# Side-chain requirements for a minibinder against PCu(A)C

The site addressed here on PCu(A)C, a copper chaperone from Burkholderiales, poses a mixed chemical problem. Its strands display methionine and aromatic side chains alongside histidine and arginine, while the neighboring loops offer glutamines, backbone groups and a few aliphatic residues. A binder has to cover the nonpolar surface without stranding the polar groups around it.

Target sequence: MTFISCLMTLLKEKFMKDLFVMFLLLMASASVRAEVTIDNPWVRATVPQQKFTGAFMQITSSTPARLVAAQSPVAEHLEIHEMKMESGVMKMREVPGLSILPGKVVQLSPGGYHVMFMGLKHQVKDGDMVPIKLIFERPDRQNEVVEIKAIARPLNAGSEKSE

Starting 90-residue minibinder: DEEIEKYIKEDLLFLYVLFKRRLEKAKEKGDLEEAEEAYKEFKLQIAIAFKEVKSKGISDEAKKYIKDMIKDFFEQIQELYEEIKKLLEQ

The two are predicted to dock like this:
């Protein structure tokens, strides 16, 4: 084995180790970026020609986030709404966003916060899988987009244990 | 079973408020056709809800309560629709 061949082999090994470490650091950094989780998403099924419905789910996040918008190809637009009792009367109103704090489950339910579908293009039938794009603001970062498919159901069955 | 009953009640409340809001907006705009569409759709949804309650695994007492709740919501929506119809047909 010549002296030059031995030296080139040693330099090649060091270079490959440095590249491998850089690759591992890049992969580890990428894995930290998945922050928002959606559980048990569902949509209330409609009758023919119905223009409005709601979507419900549980949201968690490993970092602070705020749900600020939603989109779906099945409707003209989506809004974030709150059911609230005001002077003995239950009302719906739009909210500009919904904060998701680490360590807390945010429940979207028929009696609370929900995603309202407006201007439905077609009936949402029992058993349909409804695509929803949820847009989250994050501090000092680009928005996170979470795409889900929510099952349509005729009554609230998203948290039912039996049947 | 208490959880199933709770979710059914919340879903019925959501349905009621959704259609009440549609009727109120139709009244504000003077849009009788929209009010008639909303009322027709609500009646269909109530019929489906009534049928679905029969099939749920909850007590007979809970079913009776929920059916009474459905009837109460229907009566309130019907009254609102008739008010709008009377107002806008004048």

All structures and binding outcomes described here are computational estimates, and none has been measured. Each mutant carries one mutation in the binder and is compared with the baseline, the best design up to that point.

## Helix 1 and the target's strands

R22V increases predicted affinity. Binder Arg22, in helix 1, packs against target Phe52, and valine keeps the same partner. A short, branched hydrocarbon can cover an aromatic ring without bringing along a charge or a long, flexible chain, which may account for the gain. This mutant becomes the baseline.

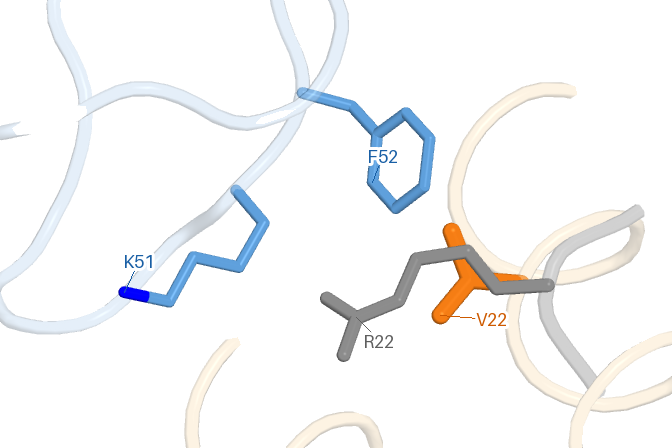
R22V beside target Lys51 and Phe52, with the old side chain in gray, the new one in orange and target residues in blue. Dashes in these pictures mark polar contacts in a single prediction; the discussion ignores those that don't recur across predictions.

With D11I, predicted affinity decreases sharply. Binder Asp11 forms a salt bridge with target Arg44 and also lies against target Leu155. Isoleucine cannot pair with the arginine's charge, so the lost salt bridge is a plausible cause. The mutant yields no reliable model of the complex, however, and its own contacts cannot be read. Asp11 stays.

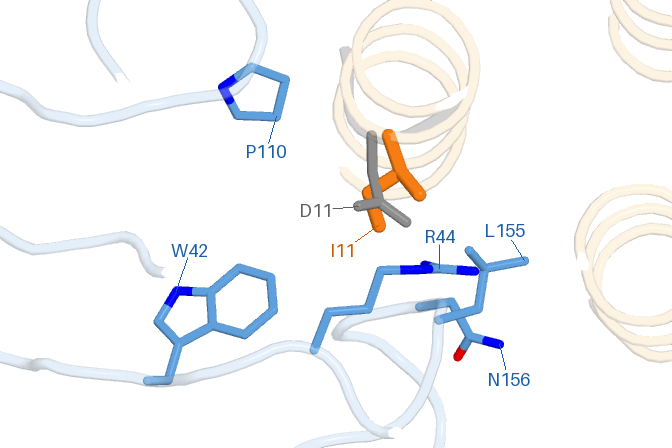
D11I with target Trp42, Arg44, Pro110, Leu155 and Asn156.

V17W causes a large decrease in predicted affinity. Binder Val17 sits against target Met83, Met90, Lys91 and Met92, a stretch of strand surface rich in flexible, nonpolar side chains. With tryptophan, the binder can no longer be placed on the target with confidence. Since both residues are hydrophobic, the likely problem is size: an indole ring may not fit where valine is already closely surrounded. The baseline keeps Val17.

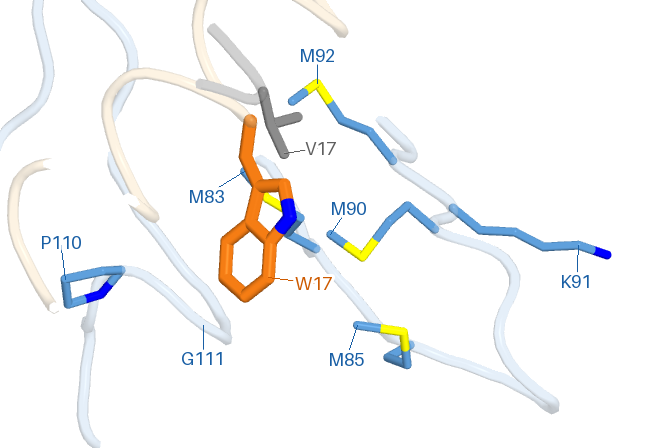
V17W among target Met83, Met85, Met90, Lys91, Met92, Pro110 and Gly111.

Predicted affinity decreases with F19S. Binder Phe19 rests on target Gln50, in a loop beside the strands, whereas serine makes no persistent contact. Binder Tyr7 picks up target Trp42, but binder Leu15 leaves target Arg44, and binder Gln45 loses its hydrogen bond to the backbone of target Ala45. The ring may therefore both cover the glutamine and help position the surrounding interface. The mutation is not carried forward.

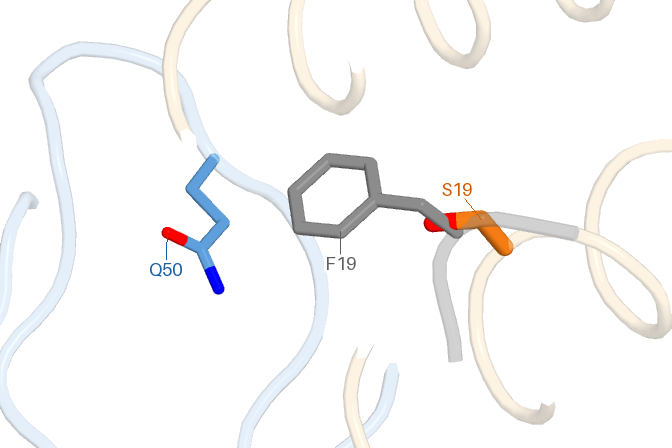
F19S next to target Gln50.

L12A decreases predicted affinity. Binder Leu12 only grazes target Leu155, and alanine has no lasting contact with the target. So slight a direct contact explains little, but the hydrogen bond from binder Gln45 to the target Ala45 backbone disappears here too. One possibility is that the leucine supports the binder's own helical packing. Leu12 is retained.

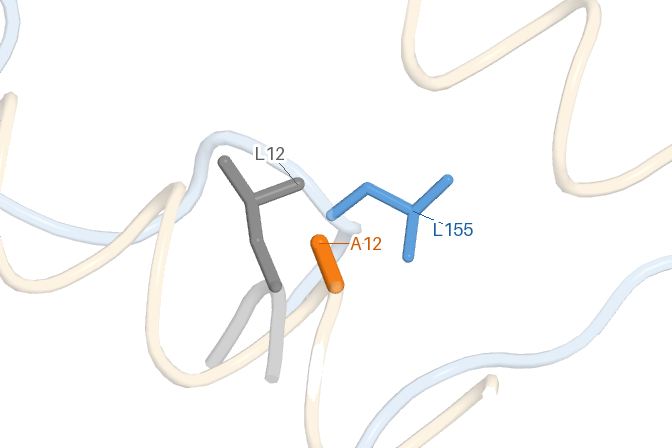
L12A near target Leu155.

For F14Q, the decrease in predicted affinity is large. Binder Phe14 reaches across target Arg44, Gly54, Phe56, Met92, Pro110, His114 and Met116. A flat, nonpolar ring suits such a recess, whereas glutamine would fill less of it and bring an amide that is costly to strip of water. This remains an inference, because the mutant has no dependable bound arrangement. Phe14 remains in place.

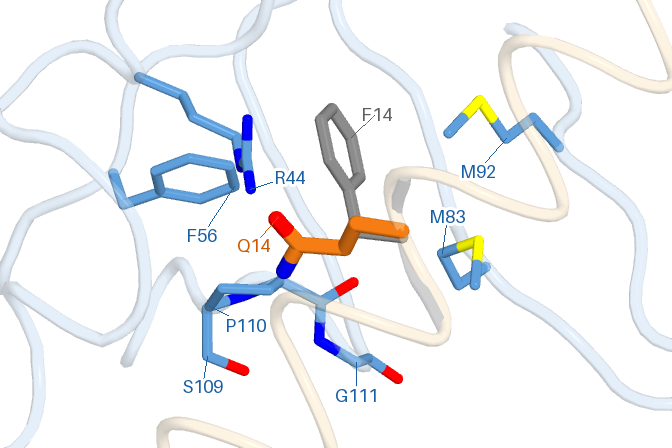
F14Q, with the mutant laid onto the earlier design's pose, shown with target Arg44, Phe56, Met83, Met92, Ser109, Pro110 and Gly111.

R21F gives an increase in predicted affinity. Binder Arg21 only brushes target His81 and Met92, while phenylalanine settles against His81. An uncharged ring probably suits this histidine and its methionine-rich surroundings better than a guanidinium group does. The gain comes even though binder Phe14 loses contact with target Met116 in this model. The baseline now carries R22V+R21F.

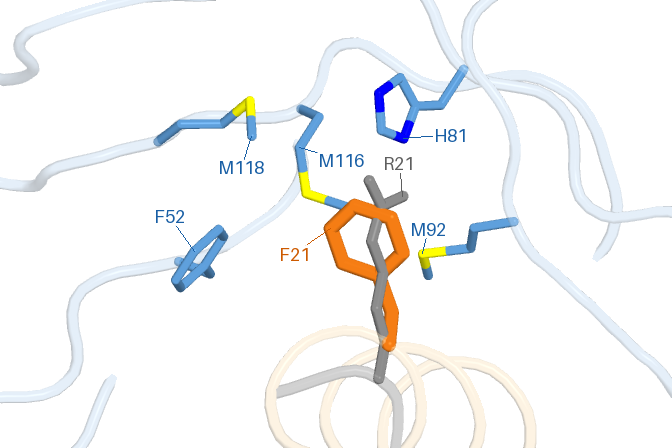
R21F with target Phe52, His81, Met92, Met116 and Met118.

E3K leaves predicted affinity essentially unchanged. Binder position 3, near the start of helix 1, has no sustained contact with the target as either glutamate or lysine. The reversed charge presumably faces solvent, and the baseline keeps Glu3.

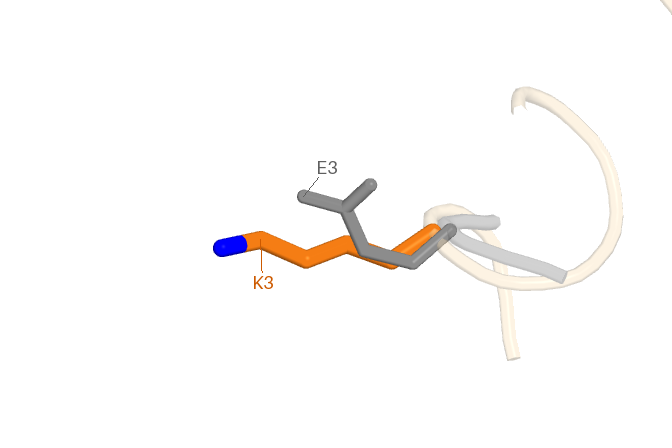
E3K, with no target residue close enough to be drawn.

## Target Arg44 and the adjoining loop

Predicted affinity increases with E41N. Binder Glu41, in helix 2, lies against target Val47 and Gln50. Asparagine preserves those contacts, adds target Gln49 and forms a hydrogen bond to its backbone; binder Glu37 also comes to rest on Gln49. Unlike a carboxylate, the neutral amide can donate as well as accept hydrogen bonds, and that ability, together with its shorter reach, may let it fit the loop more closely. The new baseline is R22V+R21F+E41N.

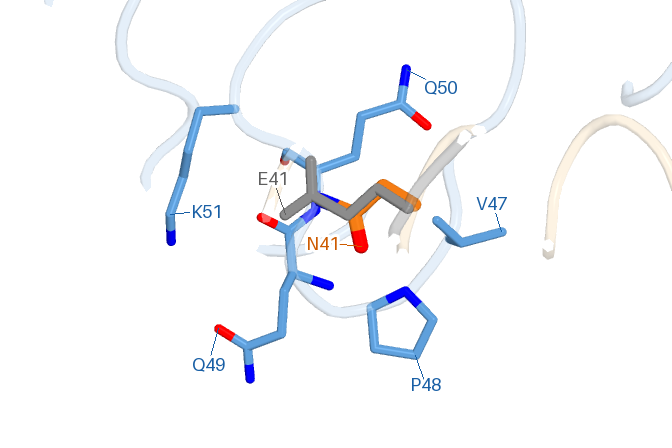
E41N along target Val47, Pro48, Gln49, Gln50 and Lys51.

D11I, made on this baseline, decreases predicted affinity. The penalty is smaller than before, and this time the contacts can be read. Binder Ile11 packs against target Trp42, Pro110 and Leu155 but gives up Arg44, the aspartate's salt-bridge partner. Elsewhere, binder Tyr7 meets target Trp42 and binder Glu52 meets target Asn156. Taken together, the two D11I mutants suggest that nonpolar packing does not make up for the charge pair. The mutations adopted in between may cushion the loss, though their separate roles are untested. Asp11 is again kept.

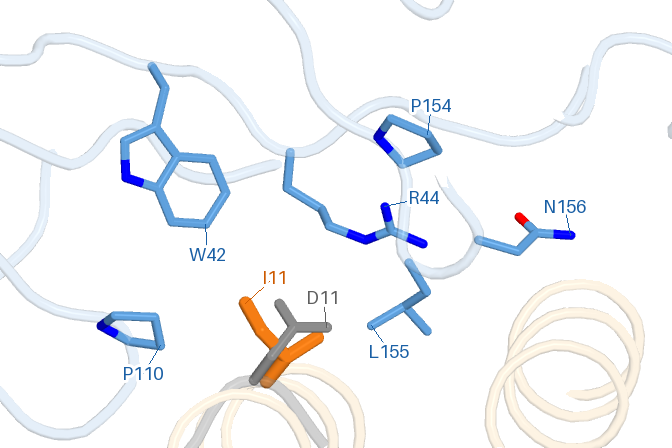
D11I on the updated baseline, with target Trp42, Arg44, Pro110, Pro154, Leu155 and Asn156.

Q45F brings a decrease in predicted affinity. Binder Gln45 hydrogen-bonds to target Arg44, Gln50 and the backbone of Ala45, and it packs against target Val47. Phenylalanine makes none of these bonds and contacts target Leu155 instead. Binder Asn41 also loses target Gln50 and binder Glu52 loses Leu155, while binder Lys56 gains target Asn156. The amide appears to tie helix 2 to the loop in a way that a nonpolar ring cannot. The baseline retains Gln45.

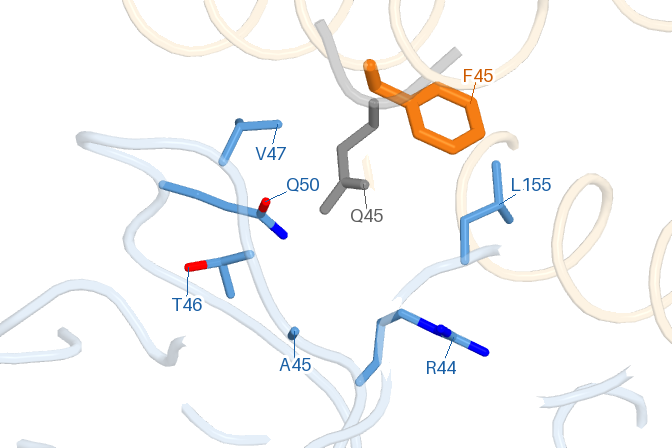
Q45F with target Arg44, Ala45, Thr46, Val47, Gln50 and Leu155.

## Along helix 2 and the start of helix 1

L44Q has no appreciable effect on predicted affinity. Binder Leu44 packs against target Val47, and glutamine does the same, while binder Leu12 gains contact with target Leu155. Glutamine's methylene groups may supply enough nonpolar surface for the valine, with the amide remaining accessible to water. The mutation is not adopted.

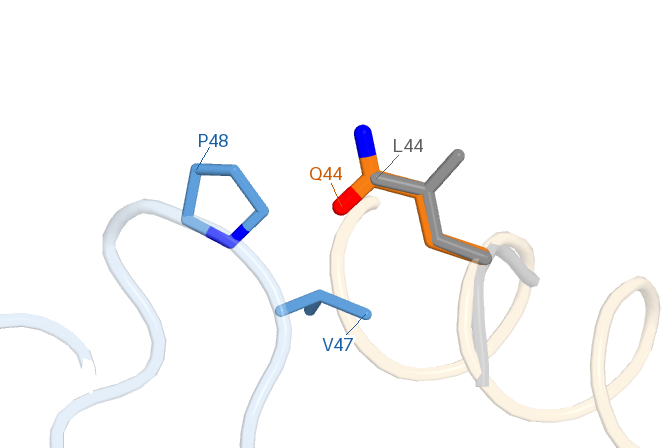
L44Q beside target Val47 and Pro48.

Predicted affinity holds about level with E37L. Binder position 37 contacts target Gln49 whether it is glutamate or leucine. Neither the negative charge nor extra hydrophobic surface seems to matter much against this polar loop residue, and Glu37 stays.

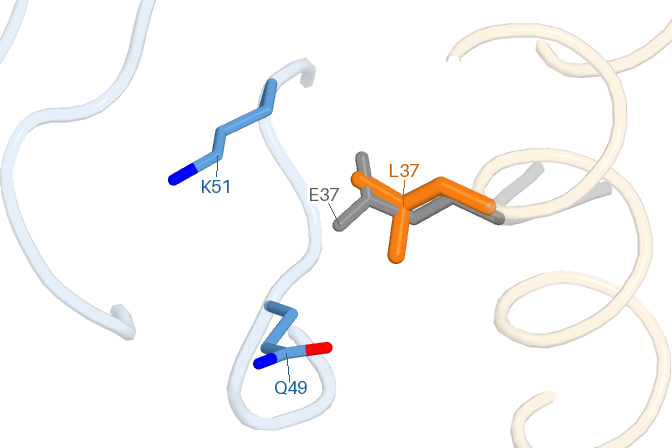
E37L near target Gln49 and Lys51.

E52T produces no clear change in predicted affinity. Binder Glu52 lies against target Pro154 and Leu155, and the shorter threonine keeps only Leu155. Binder Leu12 gains contact with that leucine, while binder Gln45 loses its hydrogen bond to target Arg44. These shifts may offset one another or simply carry little weight. The baseline is unaltered.

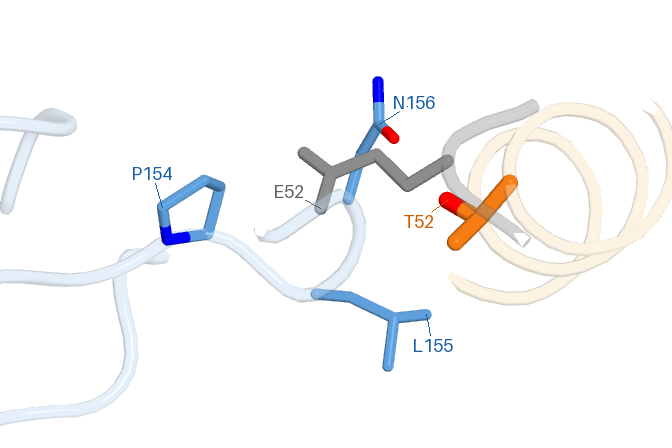
E52T with target Pro154, Leu155 and Asn156.

With I4V, predicted affinity stays about the same. Neither isoleucine nor valine at binder position 4 maintains contact with the target, so removing a methyl group probably leaves the interface undisturbed. Ile4 is kept.

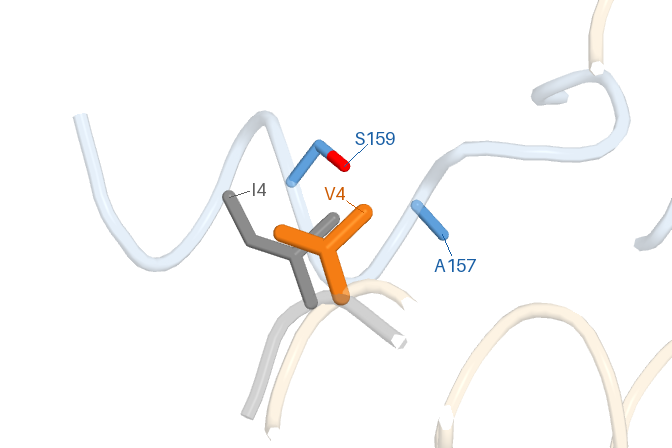
I4V near target Ala157 and Ser159.

## The resulting design and what the site favors

The best design overall is R22V+R21F+E41N. Its predicted affinity is much higher than that of the starting design, and its interface is modelled with confidence. In this model, binder Phe21 contacts target Phe52, Met92 and Met116 as well as His81.

Final sequence: DEEIEKYIKEDLLFLYVLFKFVLEKAKEKGDLEEAEEAYKNFKLQIAIAFKEVKSKGISDEAKKYIKDMIKDFFEQIQELYEEIKKLLEQ

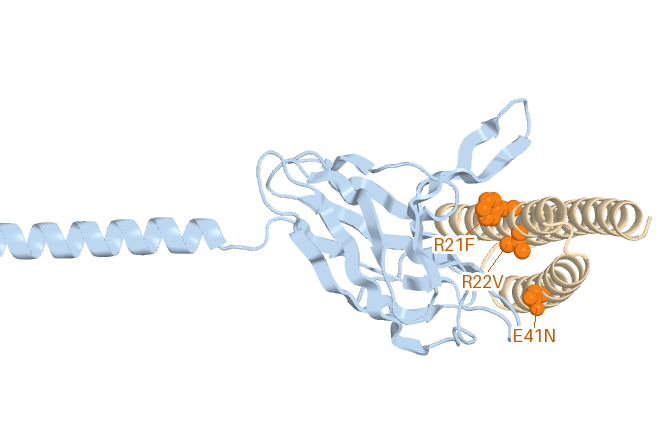
The whole final complex, with the target in pale blue, the binder in pale orange and the side chains that differ from the start as orange spheres.

The predictions favor a nonpolar face on helix 1, with side chains sized to the target's strands. Binder position 14 favors an aromatic ring in the recess by target Phe56, Met92, Pro110 and His114, and position 17 a compact hydrophobic residue against target Met83 and Met90. At positions 21 and 22, phenylalanine by target His81 and valine on target Phe52 are each preferred to arginine. Binder Leu13 and Leu18 complete this face but are not varied here.

Around that face, the predictions favor specific polar partners: aspartate at binder position 11 for target Arg44, glutamine at 45 for Arg44 and the adjoining loop, and asparagine at 41 for the backbone of target Gln49. Binder positions 3, 4, 37, 44 and 52 tolerate the substitutions tried. The models argue against tryptophan at 17, a polar amide at 14, trimming Phe19 or Leu12 to small residues, and trading the polar contacts at 11 or 45 for hydrophobic bulk.